# Reshaping a helical minibinder against a Colwelliaceae adhesin domain

The starting design is a 90-residue minibinder that lays its second and third helices across the strands and loops of an adhesin domain-containing protein from Colwelliaceae.

Target sequence: MNKLSVTLPLTLIAMLAGSIQLANAAEKTYSLPLSKPGEPVSIEVEVYRGSVTLVGYKGDTIEISATTSVFSGKDDDLKKVKAPKNSNNNPARSNKGLKSVKSQSTRLEIEEKNNDVEISSEFSNQHVDLVIKVPQRSSIEVELHKGGDISIDGISGSLELEAYGGMITAKNISGPIVAETGQTDIVVSFSNFDKTSPSSLTSHMGNVDITLAKKVAANVNVQTYQGEIFSGLDKDFVVIDEIKKNKKGKKQKIVLGGIMQAKVNGGGQALSLTSYSGNLYIRKAK

Starting binder: GFEEFKRELKELLEAVVRSFDFPFEKMTEEEFKAKLNEVKRAQMKAYGKYLDEVAGELTREEKKEFRQYAYALVHAMSQGLRRKYDEAKS

Structure prediction before any mutation:
């Protein structure tokens, strides 16, 4: 199956006006057996550039599909071939008459020991799109340094998700989640909510949008510096953060404000939503 | 090294802020928020380009720290711009 790629790397979009080229997608699939089937699984995924889709299921193996798709379009590459000199004083070899050929291989490293799984891609200009099926009770850490989205479905274990510019979507989760993205939205639906560990969703520039199943009990904490809060909860948010700063002498300074809270279904563990620039949406499932 | 990369990143993000014009007294709150977001997007784009230049010399932990440092810089500079805007409107 061919994957059409029209995307230049972020660093090249501003520098190159290129034409679209068809890219061959290289898909690799295999089943990773676990040392201790049926026991808890911990999975760490690190991708420099690309996307990660992770789906929980009732199996005892980890199924990994990796797709690499990257090409720059027709663009200023002809100019670079014709003008090989640069400003760094290194002797330059002439690229005159040569065609630039990009490598299509991407190296993935997959390690498993005692149900601890590490999946990582090397630094490269290529995108790596991962689709991973995992036991639904697994503990998951995903980190994207650049590039696309993190998409999670059906995980009851813990989630730690870090994206740079991509959207984080987590559907049908019931364990604790810590998620952070820089430029876009976080969207999470909770089928249940962990009673022992707090959760935190932070978007620096985008929205944070959650949906709570009717049975969820939580202390929902919210803070946005430049956005608005839209709530479908029955109860109003109230200020809960009182910052006391005692100074020497006889004066006591109390600073109020910052975090507001709504207790859902009598309250529970903290679920904190933060955005600097975006809106916060708190919805109840129908 | 890593500390040198952090210093260079700070200088880069400061230069991005300086490239924008903020006529604070003439701006509405909505106009200020919009321009501030434009600056933040430009800063994160500059961070991403610089990361591509140095990532091969960073460990996994250093890449995480570098991203958090970039966010901290962006927020600190945004707070400074907000303060200047608020002062111009007082």

On helix 2, the binder's Met44 and Tyr47 rest against target Tyr164, while its Leu51 and Asp52 meet target Tyr48 and Lys146. On helix 3, Arg60, Lys64 and Arg67 face a patch of target glutamates, and Tyr71 and His75 lie against target His204.

All structures and binding changes here are computed, not measured. Each trial makes two replacements in the baseline, the best design so far.

## p.Leu51Trp + p.His75Phe

Which way does affinity move with p.Leu51Trp + p.His75Phe? Sharply downward, in the prediction. Trp51 keeps Leu51's contact with target Tyr48 but trades Lys146 for His145, and Phe75 loses the hydrogen bond to target His204. The binder shifts, and its Ala55 leaves target Tyr48, perhaps because the indole needs too much room.

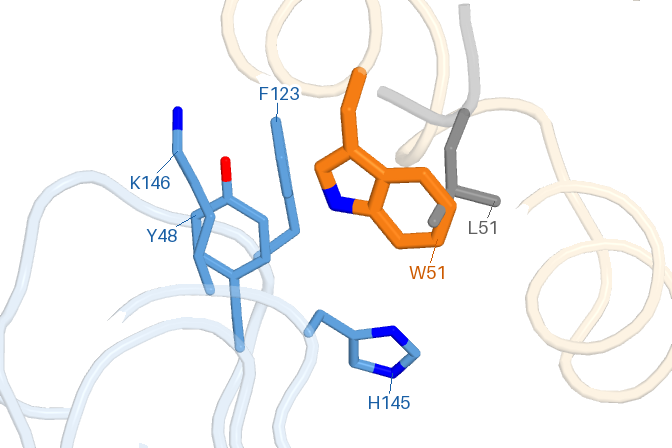
p.Leu51Trp near target Tyr48, His145 and Lys146, with the old side chain gray, the new one orange and target residues blue. Here and below, any dashes link polar atoms that lie close in one sampled model; only those that persist from model to model count as bonds in the text.

## p.Leu51Glu + p.Gln68Glu

Does p.Leu51Glu + p.Gln68Glu do anything to binding? Yes, it is predicted to weaken it greatly. Glu51 gains a salt bridge to target Lys146 but gives up the packing against Tyr48. Glu68 loses glutamine's hydrogen bond to target Glu180, and the two acids probably repel.

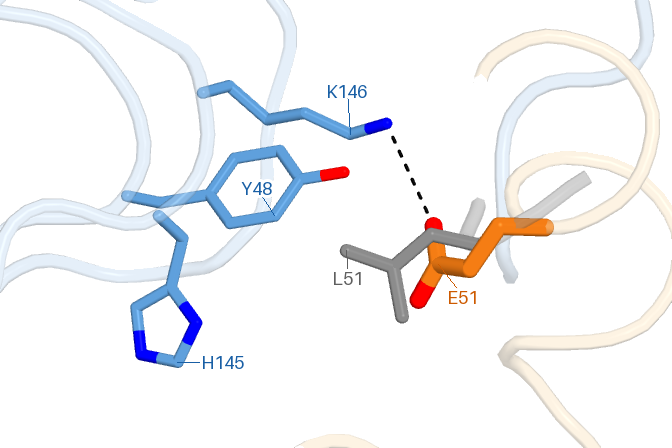
p.Leu51Glu beside target Tyr48, His145 and Lys146.

## p.Lys45Tyr + p.Lys63Glu

How does the p.Lys45Tyr + p.Lys63Glu variant compare with the baseline? It is modelled to bind far more weakly. Tyr45 loses lysine's faint contact with target Tyr164. Glu63 still lies against target His145 and adds a hydrogen bond, but the binder moves and its Leu51 leaves target Tyr48. A negative charge may be unwelcome so near the target's glutamates.

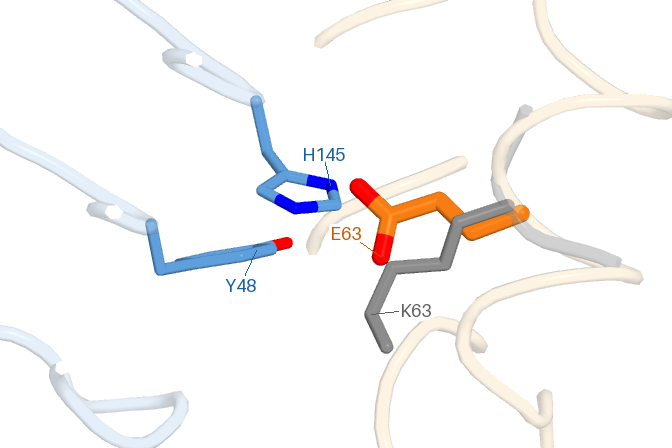
p.Lys63Glu near target Tyr48 and His145, with the old binder laid onto the new pose.

## p.Ser19Gln + p.His75Leu

What consequence does p.Ser19Gln + p.His75Leu have? Essentially none for predicted binding, so the baseline stays. Position 19 is off the interface. Leu75 keeps the contact with target Tyr276 and drops the hydrogen bond to His204, while binder Tyr71 gains one to the backbone of target Gly182. The histidine's bond appears dispensable, which casts more suspicion on Trp51 in the first trial.

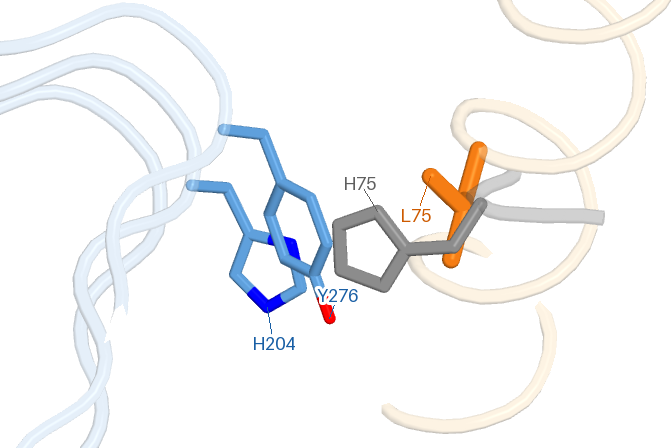
p.His75Leu beside target His204 and Tyr276.

## p.Gly48Lys + p.Lys63Ile

Where does p.Gly48Lys + p.Lys63Ile take affinity? Far down, by prediction. The variant cannot be placed reliably, so its contacts are unknown. In the baseline, binder Lys63 touches target His145, and binder Gly48 makes a backbone hydrogen bond to target Lys146. That close approach may leave no room for a long, positive side chain.

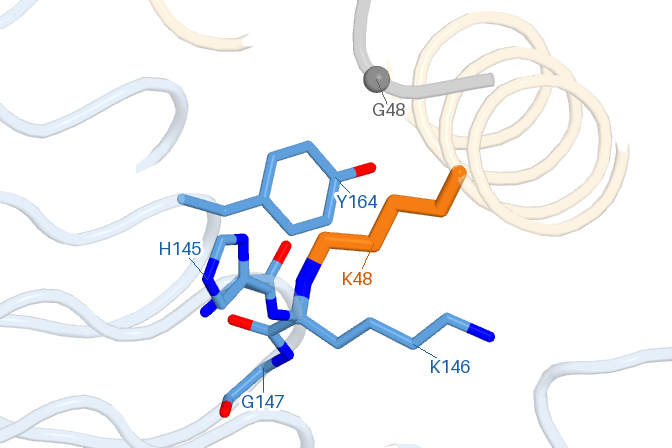
p.Gly48Lys near target His145, Lys146 and Tyr164.

## p.Arg41Thr + p.Leu51Gln

Does p.Arg41Thr + p.Leu51Gln change binding? Yes, it weakens the computed binding. Short Thr41 no longer reaches target Met205, and polar Gln51 only grazes target Tyr48 and Lys146, where leucine sat snugly. Either loss of packing could be responsible.

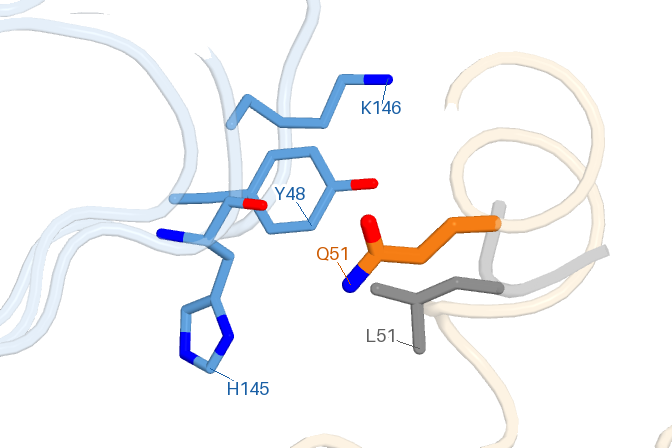
p.Leu51Gln beside target Tyr48, His145 and Lys146.

## p.Lys49Arg + p.Tyr71Ser

How does the p.Lys49Arg + p.Tyr71Ser variant bind? Much more weakly than the baseline, as modelled. Neither lysine nor arginine at 49 holds the target steadily. Tyr71 covered target Glu180, Gly182 and His204, a surface little Ser71 hardly reaches. Binder Gln68 and His75 also lose hydrogen bonds, suggesting that the ring helps seat helix 3.

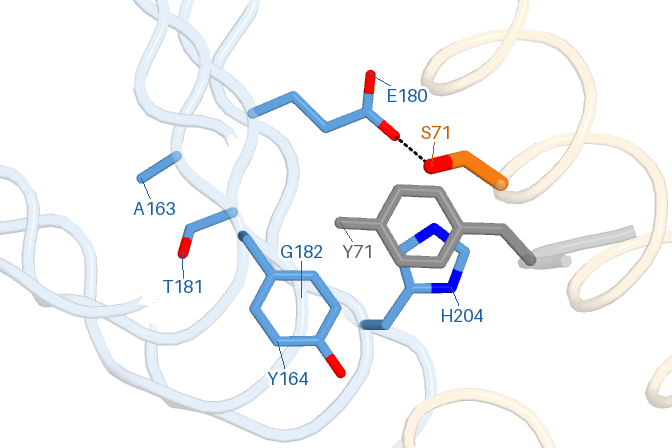
p.Tyr71Ser near target Glu180, Gly182 and His204.

## p.Lys49Thr + p.Arg67Lys

What does p.Lys49Thr + p.Arg67Lys do to binding? It is expected to become weaker. Thr49 merely brushes target Lys146. Lys67 keeps the salt bridges to target Glu143 and Glu162, but its hydrogen bond goes to the Leu144 backbone instead of His145. Arginine's broad guanidinium group may fit here in a way charge alone cannot match.

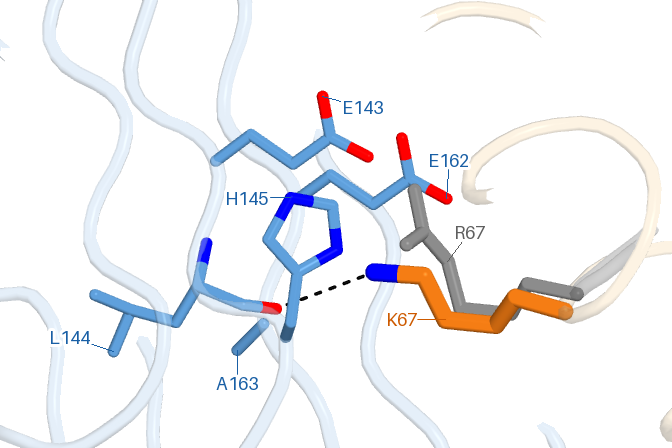
p.Arg67Lys among target Glu143, Leu144, His145 and Glu162.

## p.Lys33Tyr + p.Lys49Tyr

Which direction does affinity take with p.Lys33Tyr + p.Lys49Tyr? Upward, in the prediction, and this becomes the baseline. Both lysines had little or no contact. Tyr33 now rests against target Gln226 and Leu256, while Tyr49 meets target Asp75 and Leu78 and hydrogen bonds to the Asp76 backbone. Binder Asn37 also gains a bond to target Gln226. The rings plausibly help by widening the interface, though their shares cannot be separated.

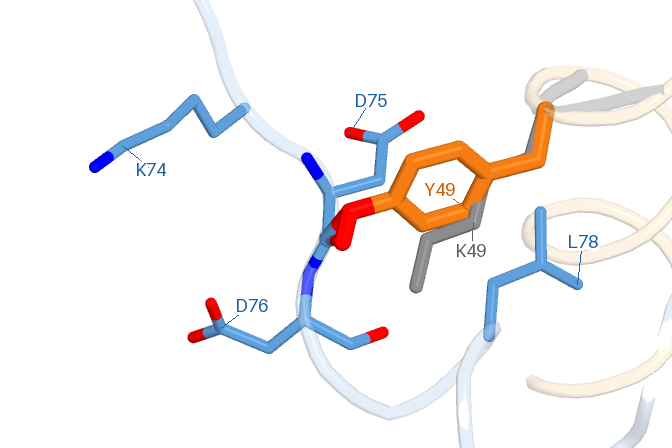
p.Lys49Tyr near target Asp75, Asp76 and Leu78, with the old binder laid onto the new pose.

## p.Leu51Phe + p.Tyr71Leu

Does p.Leu51Phe + p.Tyr71Leu affect binding? Yes, the model has it much weaker. Like tryptophan, Phe51 swaps target Lys146 for His145. Leu71 still touches target His204 but, lacking a ring and hydroxyl, loses both packing and a hydrogen bond at Gly182. The binder shifts and sheds its bonds to target Gln226, so hydrophobicity alone seems insufficient.

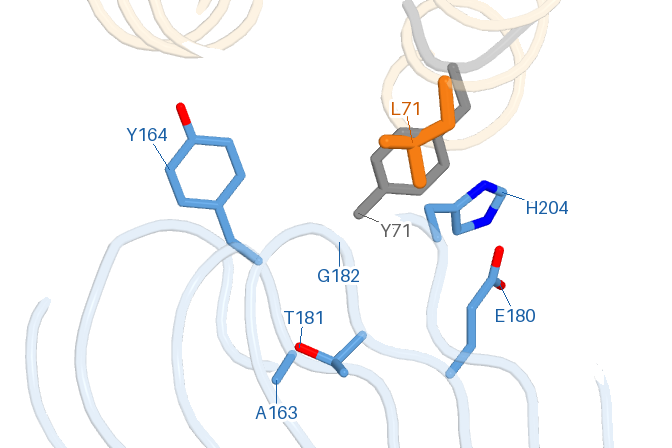
p.Tyr71Leu near target Glu180, Gly182 and His204.

## p.Tyr50Lys + p.Leu51Lys

How does p.Tyr50Lys + p.Leu51Lys measure up to the baseline? Predicted binding is far weaker, and no dependable binding arrangement emerges. Tyr50 had no lasting target contact, though it may support the binder's fold. Lys51 would put a positive charge beside target Lys146, where leucine offered a nonpolar surface.

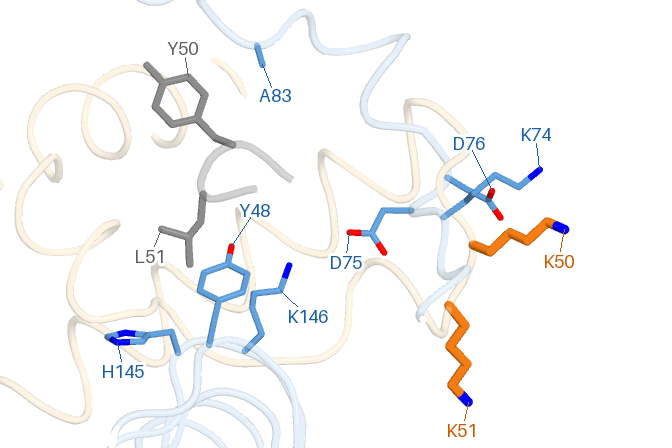
p.Tyr50Lys + p.Leu51Lys near target Tyr48, Asp75 and Lys146, with the variant laid onto the earlier design's pose.

## p.Tyr47Met + p.Asp52Tyr

What follows from p.Tyr47Met + p.Asp52Tyr? Computed binding becomes much weaker. Met47 preserves the contact with target Tyr164. Tyr52 lies against target Tyr48 and Phe123 but forfeits aspartate's hydrogen bond to Tyr48 and salt bridges to Arg49 and Lys146. Losing that polar network is the likelier cause.

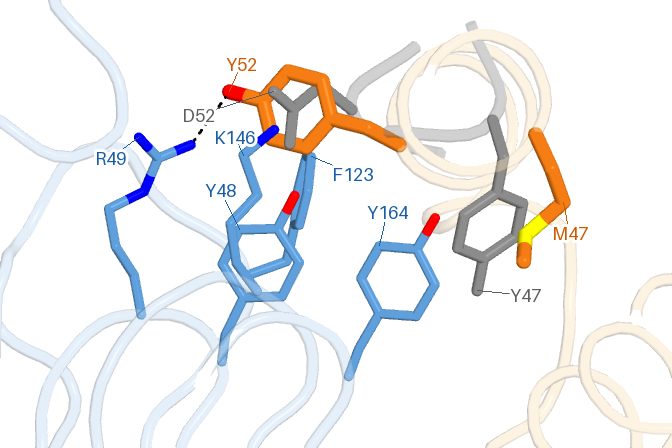
p.Tyr47Met + p.Asp52Tyr with target Tyr48, Arg49, Phe123, Lys146 and Tyr164.

## p.Ala15Leu + p.Met44Phe

Which way does p.Ala15Leu + p.Met44Phe move affinity? Upward, as predicted, and both replacements are carried forward. Leu15, like alanine, stays off the target. Phe44 keeps methionine's partners, target Tyr164, Gln183 and Met205, and its rigid ring may fill that space better. As the binder resettles, its Asn37 gains target Met205 and Ser277, while its Tyr49 loses target Asp76 and Leu78. The contacts alone do not settle why the pair helps.

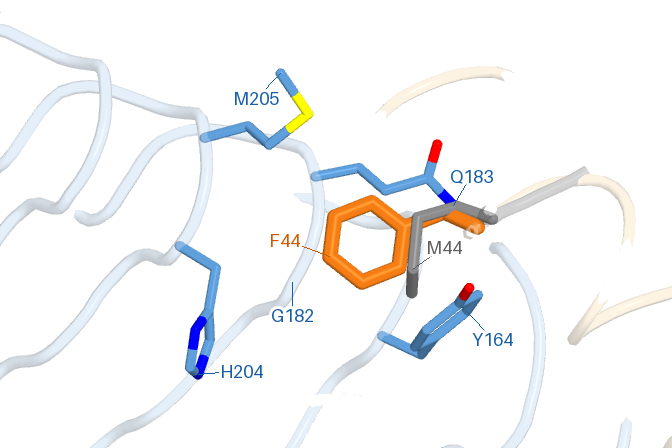
p.Met44Phe among target Tyr164, Gln183 and Met205.

## p.Arg41Met + p.Asp52Glu

Does p.Arg41Met + p.Asp52Glu make a difference? Yes, it weakens predicted binding. Met41 only skims target Met205, which arginine lay against. Glu52 retains the salt bridges to target Arg49 and Lys146 but loses the hydrogen bonding to Tyr48, possibly because it is one carbon too long.

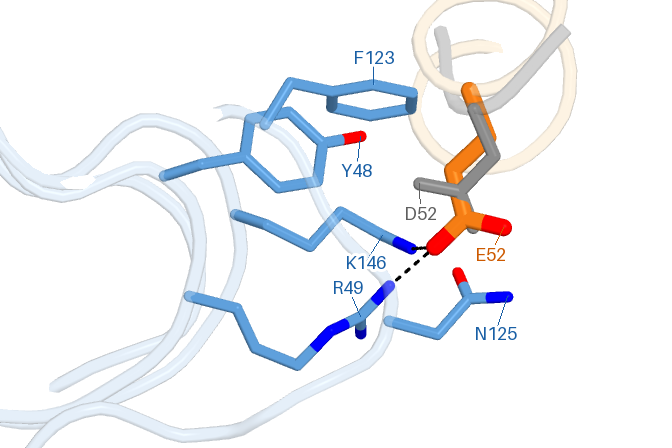
p.Asp52Glu near target Tyr48, Arg49 and Lys146.

## p.Phe24Tyr + p.Ala70Leu

How does the p.Phe24Tyr + p.Ala70Leu variant compare? It is predicted to bind more tightly than the baseline, and takes its place. Loop position 24 stays away from the target. Leu70 reaches target Tyr164, which alanine did not, and this added nonpolar contact is the likelier source of the gain.

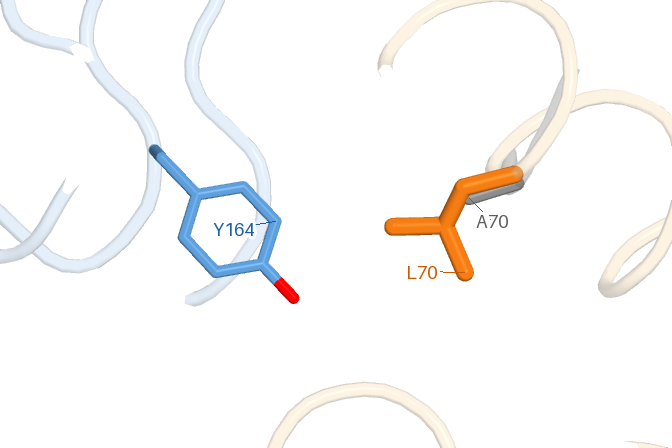
p.Ala70Leu beside target Tyr164.

## What this target wants

The best design carries p.Ala15Leu + p.Phe24Tyr + p.Lys33Tyr + p.Met44Phe + p.Lys49Tyr + p.Ala70Leu. It has a confidently modelled interface and is predicted to bind far better than the start.

Final binder: GFEEFKRELKELLELVVRSFDFPYEKMTEEEFYAKLNEVKRAQFKAYGYYLDEVAGELTREEKKEFRQYLYALVHAMSQGLRRKYDEAKS

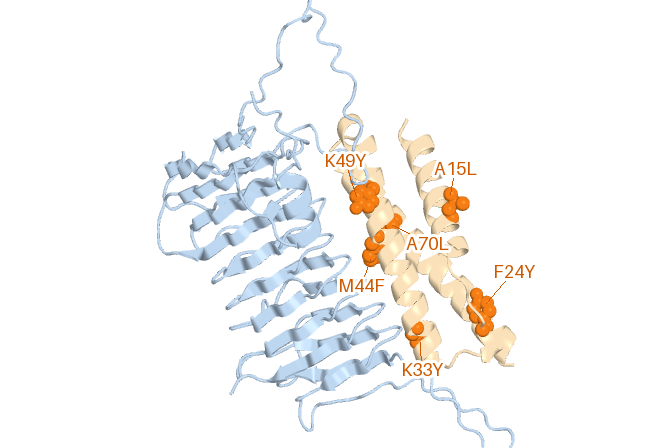
The final complex, with the target pale blue, the binder pale orange and side chains that differ from the start as orange spheres.

Because replacements came in pairs, preferences at single positions are inferences. The predictions favor surrounding target Tyr164 with aromatic and nonpolar side chains, here the binder's Phe44, Tyr47, Leu70 and Tyr71, with the last also bonding to target Gly182. They favor tyrosines at binder positions 33 and 49, which finish against target Gln226 and Lys79, and long Arg41 against target Met205.

Around target Tyr48, Arg49 and Lys146, they favor the binder's tiny Gly48, medium-sized nonpolar Leu51 and short acidic Asp52. Opposite the target's glutamates, the favored designs keep a basic face of Arg60, Lys63, Lys64 and Arg67, with neutral Gln68. Binder position 75 appears more forgiving.

The predictions argue against bulk at binder position 48, aromatic, polar or charged residues at 51, a longer or uncharged residue at 52, acids at 63 or 68, and giving up the tyrosine at 71.